# Nanobody variants against an SKP1-like protein

The target is a eukaryotic SKP1-like protein: MITLRSSDGEEFAVTETVAKMSQTICHMIEDDCVDGTIPLPNVNSNILRLVIEYCNKHVPNEQPADGSNASQTDKETMAKWDKEFLNVDNSTLFNIILAANYLNIEGLLDLGCQKVADKMRGKTPEQIRETFDIKNDYSPEEEEEVRRENQWAFE

The starting nanobody, numbered sequentially along its chain: ELQLVESGGGLVQAGGSLTVSCAASGRGSGILLMGWSRQAPGKERELVAGITRGGTTIYADTVKGRFTISRDNAKNTLYLQMNSLKPEDTAMYYCAALAQVGPNFYELYWGQGTQVTVSG

Here is the predicted structure of the unmutated complex.
């Protein structure tokens, strides 16, 4: 069992197999530098709980209740779970992506980024900023300059 | 600040091929997702293809099988190989990048676009 501590101090006990879903944590375990709790200063408890839930679902060699051979049905069931798992508000989605990147959990990062790409379909940069609450990169002065020179935000 | 510069657009005959590229400079680290969107005259901008940091690719149904997204991490360059081009592929093609810019912050960047025109 490995103990993870979130940025806000909550501790989570996970199996070593679950913890090794994170390449970052895997390297810490392999270096034998883990002498207790692994602090995760960039991931709060709400997000860490969701990250652990994803990892628990995706560990290899889990004995499924259906007991089926590896099949198309298993992949469809996981895809449905993944879709519902990321049926979250945009703030939570981006925090999951940032945590997956920080922890180097490739499957979760890919899943989150696929969801972002789907949400961007058919939208202008302004609509995307409004939909995702993404901060404008430019001050009012910078926006005026961009409008005069090359209108990058509206192309 | 991350800067994206597209190139490689031009005029091509229907059925032809074209590669557009996007050079990323400034903050090359921290990119989580890169991709291509396009805007045809009188149409809304649509996502065409994306590639994650881990290399997973995403395509719009309209281009699946014809377009291939790839990247060269050493050059910080994103590519879109477009084969079997059709007149409806005519559009301004924009490079986009989602980047982590701080411990808990992200930003979405856009290039200025490169025109692809498919005649015939």
């Amino acid at each position: 069992m490995i103990t993870l501590r979130s940025s806000d101090g909550e501790e989570f006990a996970v199996t070593e197999t679950v913890a090794k879903m994170s390449q970052t944590i895997c390297h810490m375990i392999e270096d034998d530098c883990v002498d207790g709790t692994i602090p995760l200063p960039n991931v709060n408890s709400n997000i860490l709980r969701l990250v652990i839930e994803y990892c628990n679902k995706h560990v290899p060699n889990e004995q499924p209740a259906d007991g089926s051979n590896a099949s198309q049905t298993d992949k469809e069931t996981m895809a449905k779970w993944d879709k519902e798992f990321l049926n979250v508000d945009n703030s939570t989605l981006f925090n999951i992506i940032l945590a997956a990147n920080y922890l180097n959990i490739e499957g979760l990062l890919d899943l989150g980024c696929q969801k972002v790409a789907d949400k961007m379909r058919g939208k202008t940069p302004e609509q995307i900023r409004e939909t995702f609450d993404i901060k404008n990169d430019y001050s009012p002065e910078e926006e005026e300059e961009v409008r005069r020179e090359n209108q990058w935000a509206f192309e | 600040e991350l800067q994206l510069v597209e190139s490689g657009g031009g005029l091509v005959q229907a059925g032809g091929s074209l590669t557009v590229s996007c050079a990323a400079s400034g903050r090359g680290s921290g990119i989580l997702l890169m991709g291509w969107s396009r805007q045809a005259p009188g149409k809304e901008r649509e996502l065409v293809a994306g590639i994650t940091r881990g290399g997973t690719t995403i395509y719009a149904d309209t281009v699946k099988g014809r377009f291939t997204i790839s990247r060269d991490n050493a050059k910080n360059t994103l590519y879109l190989q477009m084969n079997s081009l059709k007149p409806e592929d005519t559009a301004m093609y924009y490079c986009a990048a989602l980047a982590q810019v701080g411990p808990n912050f992200y930003e979405l960047y856009w290039g200025q676009g490169t025109q692809v025109t498919v005649s015939g």

All structures and outcomes here are computational predictions, not measurements.

## Design 1: Phe105Asp

What happens when Phe105, in the binder's CDR3 loop, becomes aspartate?

Result: The design ranks lower than the start, which remains the reference. Phe105 only grazes target Leu98, and the variant cannot be placed reliably on the target. The negative charge may be unwelcome, but no contacts confirm this.

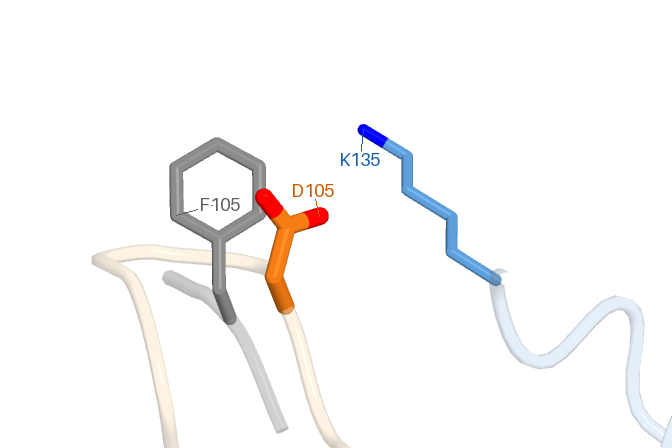
Phe105Asp overlaid on the reference pose near target Lys135, with the old side chain gray, the new one orange and target residues blue. Throughout, dashed lines are the polar contacts of just the one model drawn; some don't hold up in repeat predictions, and the text doesn't count them.

## Design 2: Tyr106Leu

How does leucine compare with tyrosine at the next CDR3 position?

Result: Computed binding goes up, and this becomes the reference. Tyr106 lies against target Phe94, Leu98 and Ile134 and hydrogen-bonds to the Phe132 backbone. Leucine instead meets target Phe94, Ile97 and Leu98, while the pose shifts and binder Leu98 leaves target Phe94. A compact nonpolar side chain seems to suit this helical patch enough to outweigh the lost bond.

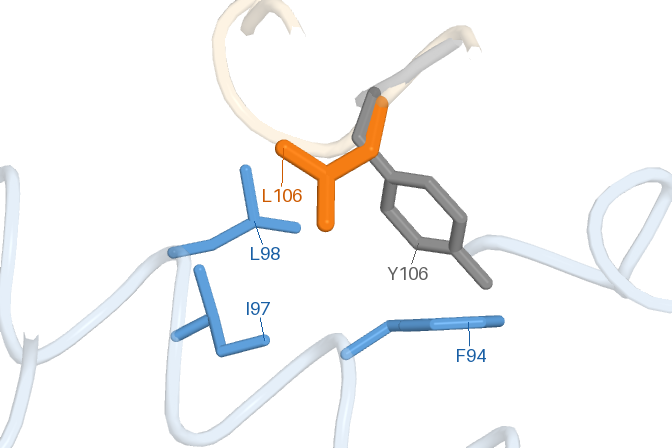
Tyr106Leu by target Phe94, Ile97 and Leu98, with the old binder overlaid on the new pose.

## Design 3: Tyr109Ser

Does shrinking CDR3's Tyr109 to serine matter?

Result: The design ranks about level with the reference, so tyrosine stays. Neither side chain keeps a steady contact with the target, which probably explains the indifference.

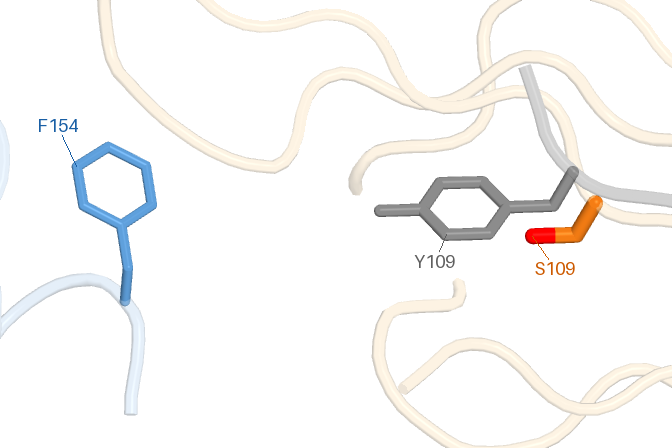
Tyr109Ser, shown with target Phe154.

## Design 4: Thr52Gln

What if CDR2's Thr52 becomes the longer glutamine?

Result: The calculation strongly disfavors the change, and it is dropped. Thr52 rests against target Asp110 and hydrogen-bonds to it. Glutamine touches target Asp110 and Cys113 without that bond. Elsewhere, binder Arg53 gains a hydrogen bond to target Asn104, and binder Leu108 loses target Ile128. Threonine's short reach probably places its hydroxyl just where the carboxylate can use it.

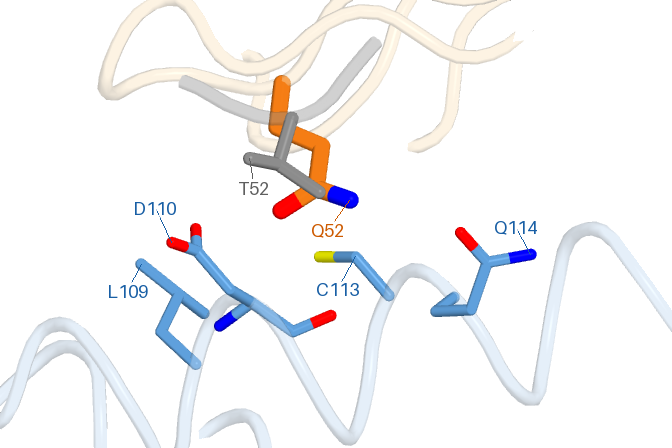
Thr52Gln among target Leu109, Asp110, Cys113 and Gln114.

## Design 5: Arg53Asn and Val101Asn

How does the binder fare with asparagine at both 53 in CDR2 and 101 in CDR3?

Result: It scores below the reference, and neither change is kept. Position 53 loses its hydrogen bond to target Asn101. Binder position 101, previously without a steady partner, now touches target Asn150 and forms a backbone hydrogen bond to it, while binder Phe105 gains target Val146. Losing arginine's reach may be the cost, but the two changes cannot be separated.

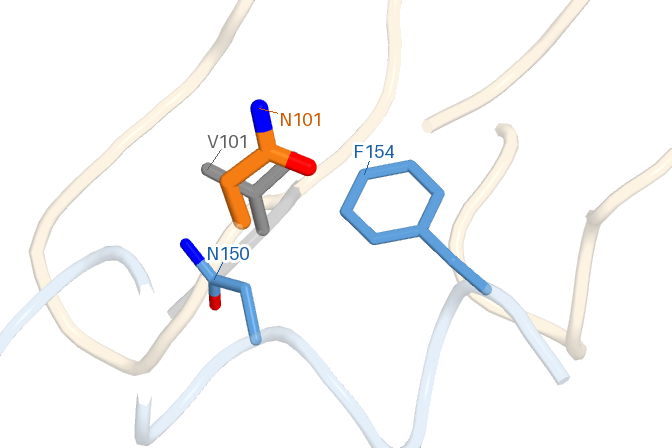
Val101Asn with target Asn150 and Phe154.

## Design 6: Leu32Met and Asn104Phe

What comes of pairing methionine at 32 in CDR1 with phenylalanine at 104 in CDR3?

Result: Computed binding holds about steady, and the reference stands. Met32 adds target Ile97 to leucine's partners, Asn101 and Leu109. Phe104 keeps target Tyr138 and adds Val146, while binder Trp110 loses target Pro125. Extra contacts need not raise a design's rank.

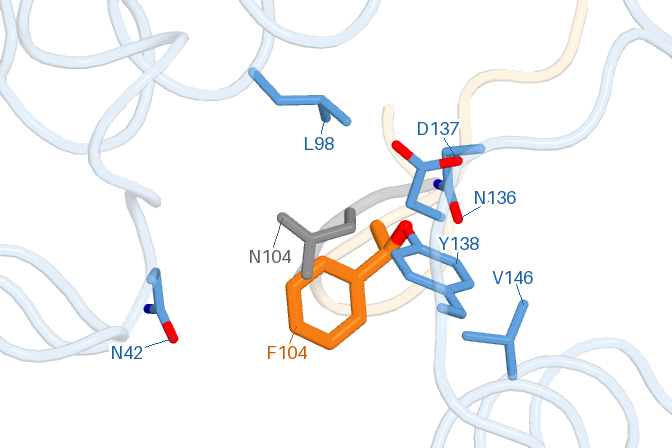
Asn104Phe with target residues including Leu98, Tyr138 and Val146.

## Design 7: Asn104Ile and Tyr109Leu

What about two aliphatic side chains in CDR3, isoleucine at 104 and leucine at 109?

Result: The calculation shows no real preference, so neither is adopted. Isoleucine leans on target Tyr138 as asparagine does, and binder position 109 still has no lasting partner.

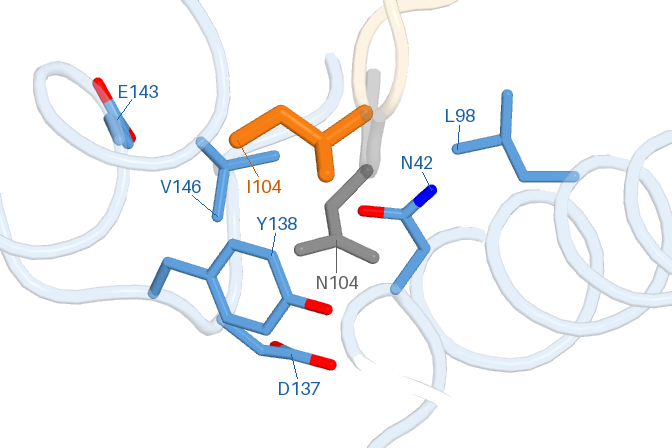
Asn104Ile with target residues including Tyr138, Glu143 and Val146.

## Design 8: Leu106Lys

How does lysine do in place of the binder's Leu106?

Result: By the model, this design is far less likely to bind, and leucine stays. Lysine keeps target Phe94 but trades Ile97 and Leu98 for Phe132 and Ile134, with backbone-mediated hydrogen bonds to Phe132 and Tyr138. Binder Ile58 and Pro103 gain contacts, but binder Leu33, Leu47 and Thr52 lose their packing against target Cys113, Ala117 and Asp110, respectively. A charge in this hydrophobic patch plausibly unsettles the wider interface.

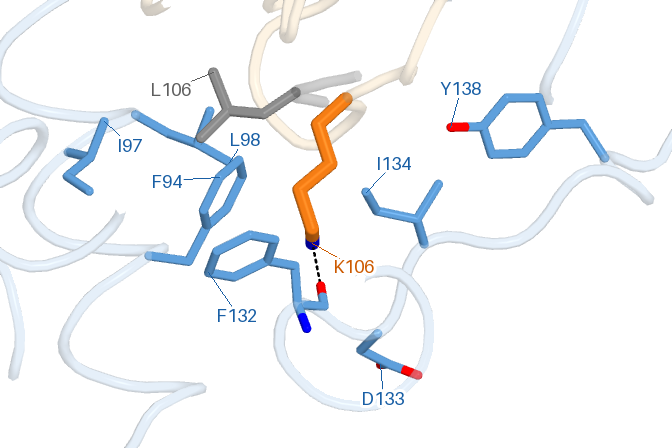
Leu106Lys with target residues including Phe94, Ile97, Leu98 and Phe132.

## Design 9: Phe105Ala

What happens when CDR3's Phe105 is trimmed to alanine?

Result: The design scores about the same, and the reference is unchanged. In the reference the ring lies against target Tyr138, whereas alanine just brushes target Leu98. The ring appears dispensable, suggesting that design 1 suffers from aspartate itself.

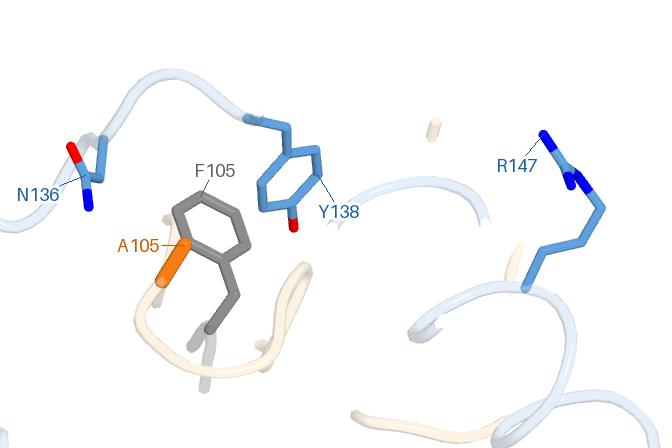
Phe105Ala with target Asn136, Tyr138 and Arg147.

## Design 10: Gly54Ala and Leu108Phe

What follows from enlarging Gly54 in CDR2 to alanine and Leu108 in CDR3 to phenylalanine?

Result: The pair is favored by the calculation, and both join the reference. Gly54 hardly reaches target Asp110, while alanine sits against both Glu106 and Asp110. Phe108 retains target Met120, Ile128 and Phe132 and adds Phe94 and Val116. Each may fill spare room, though neither can be credited alone.

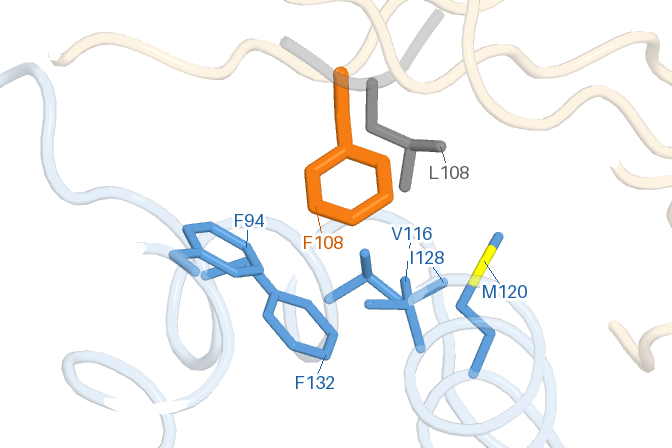
Leu108Phe among target Phe94, Val116, Met120, Ile128 and Phe132.

## Design 11: Arg27Gln and Pro103Val

Do glutamine at 27 in CDR1 and valine at 103 in CDR3 alter the ranking?

Result: It barely moves, and neither is carried forward. Position 27 gives up a faint touch on target Gln151. Pro103 rests on target Val146, whereas valine only skims target Asn42 and Leu98. These contacts seem to carry little weight.

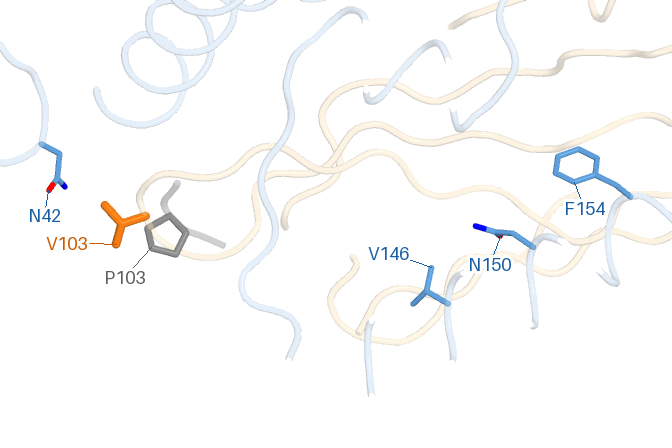
Pro103Val with target Asn42, Val146, Asn150 and Phe154.

## Design 12: Phe105Gln

How does glutamine, polar but uncharged, do at binder position 105?

Result: Computed binding is essentially unchanged, so Phe105 remains. The ring now contacts target Glu143, while glutamine scarcely meets target Leu98. Polarity seems tolerated, which points toward charge as aspartate's problem.

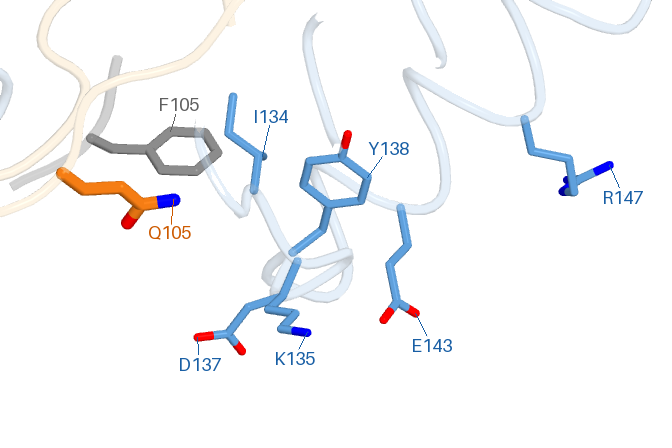
Phe105Gln with target residues including Tyr138, Glu143 and Arg147.

## Design 13: Leu32His

What if histidine replaces CDR1's Leu32?

Result: The design is about as likely to bind, by the model, and leucine is retained. Histidine preserves the contact with target Leu109 and adds Asn101. Together with design 6, this suggests a permissive position.

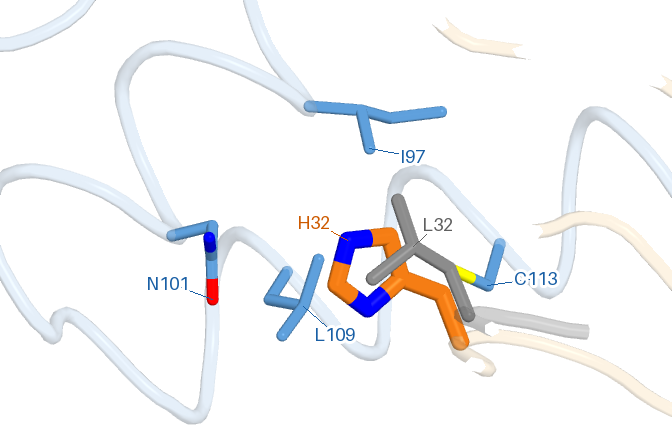
Leu32His with target Ile97, Asn101, Leu109 and Cys113.

## Design 14: Leu106Tyr

With Ala54 and Phe108 in the binder, how does a return to Tyr106 fare?

Result: Computed binding goes down, so Leu106 stays. Tyrosine again reaches target Ile134 and bonds to the Phe132 backbone, giving up Ile97. Binder Leu98 switches from target Val116 to Phe94, binder Leu47 gains target Met120, and binder Leu33 loses target Cys113. Both tyrosine and lysine miss Ile97, so that packing may matter more than their hydrogen bonds.

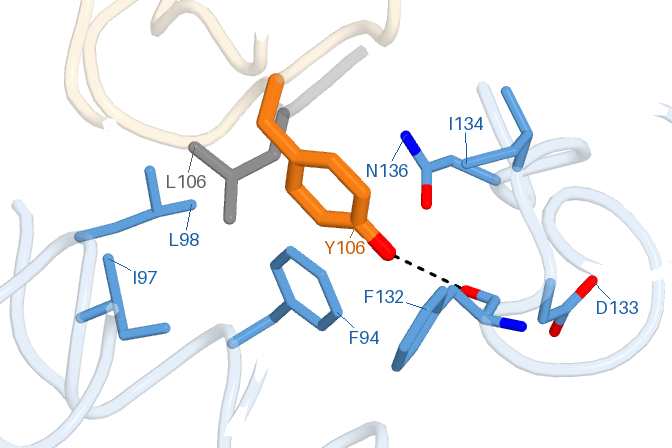
Leu106Tyr with target residues including Phe94, Ile97, Phe132 and Ile134.

## Design 15: Leu98Phe

What does phenylalanine do in place of the binder's own Leu98, in CDR3?

Result: The design ranks higher and becomes the reference. Leucine touches only target Val116, whereas the ring spans Phe94, Ile97 and Val116. Fuller coverage of this hydrophobic surface probably outweighs the contact lost between binder Leu33 and target Cys113.

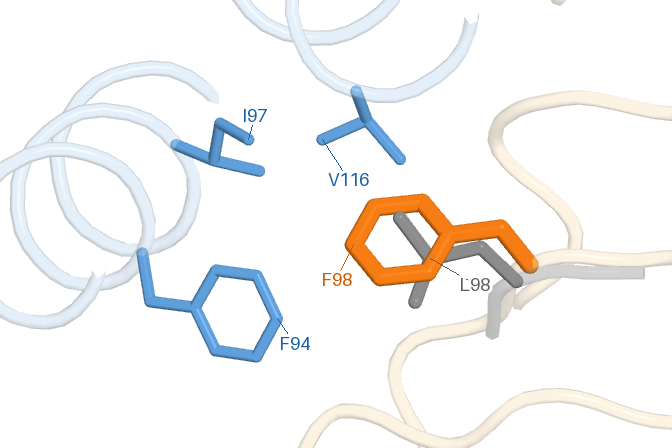
Leu98Phe with target Phe94, Ile97 and Val116.

## Design 16: Thr56Tyr

How does tyrosine compare with threonine at 56 in CDR2?

Result: It scores below the reference and is set aside. Both residues touch target Gln114, but the hydrogen bond moves from target Asp110 to Asp118. Binder Ile58 trades target Gln114 for Ala117, and binder Phe98 loses target Ile97. New contacts from binder Leu47 and Val101 apparently do not compensate. As at position 52, a short hydroxyl side chain seems to suit Asp110.

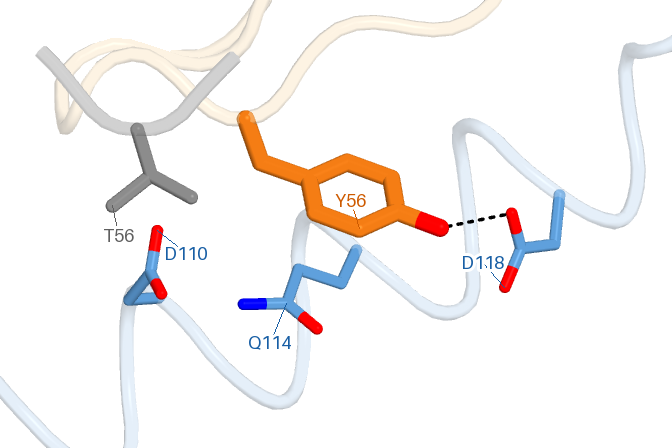
Thr56Tyr with target Asp110, Gln114 and Asp118.

## The highest-ranked design

Design 15 carries Gly54Ala, Leu98Phe, Tyr106Leu and Leu108Phe. It ranks far higher than the start, and its interface is predicted with confidence.

Its sequence: ELQLVESGGGLVQAGGSLTVSCAASGRGSGILLMGWSRQAPGKERELVAGITRAGTTIYADTVKGRFTISRDNAKNTLYLQMNSLKPEDTAMYYCAAFAQVGPNFLEFYWGQGTQVTVSG

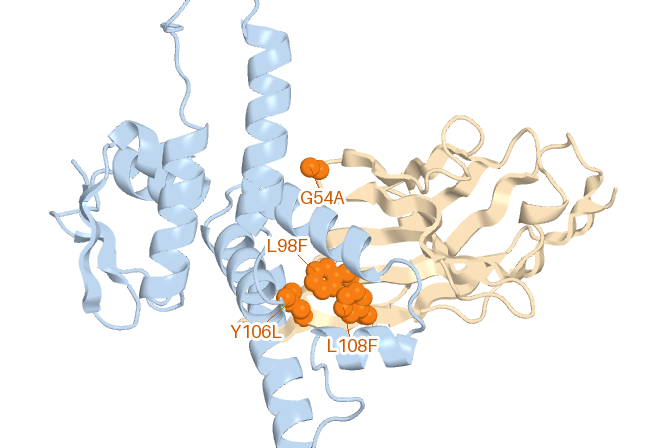
The final complex, with the target pale blue, the binder pale orange and side chains that differ from the start as orange spheres.

## What this target wants from a binder

The predictions favor a hydrophobic CDR3 cluster against the target's helices. An aromatic Phe98 and a compact Leu106 share target Phe94 and Ile97. Phe108, favored together with Ala54, covers target Val116, Met120, Ile128, Phe132 and Ile134. Framework Leu47 and Trp110, never varied, extend the packing to target Ala117 and Ile128.

In CDR2, the predictions favor short threonines at 52 and 56, both hydrogen-bonded to target Asp110. Arg53's bond to target Asn101 also looks worth keeping, though that evidence comes from a paired change.

Binder positions 27, 32, 103, 104 and 109 tolerate the changes tried, and 105 accepts alanine or glutamine. The choices to avoid are aspartate at 105, tyrosine or especially lysine at 106, and longer side chains at 52 or 56 that sacrifice the bonds to target Asp110.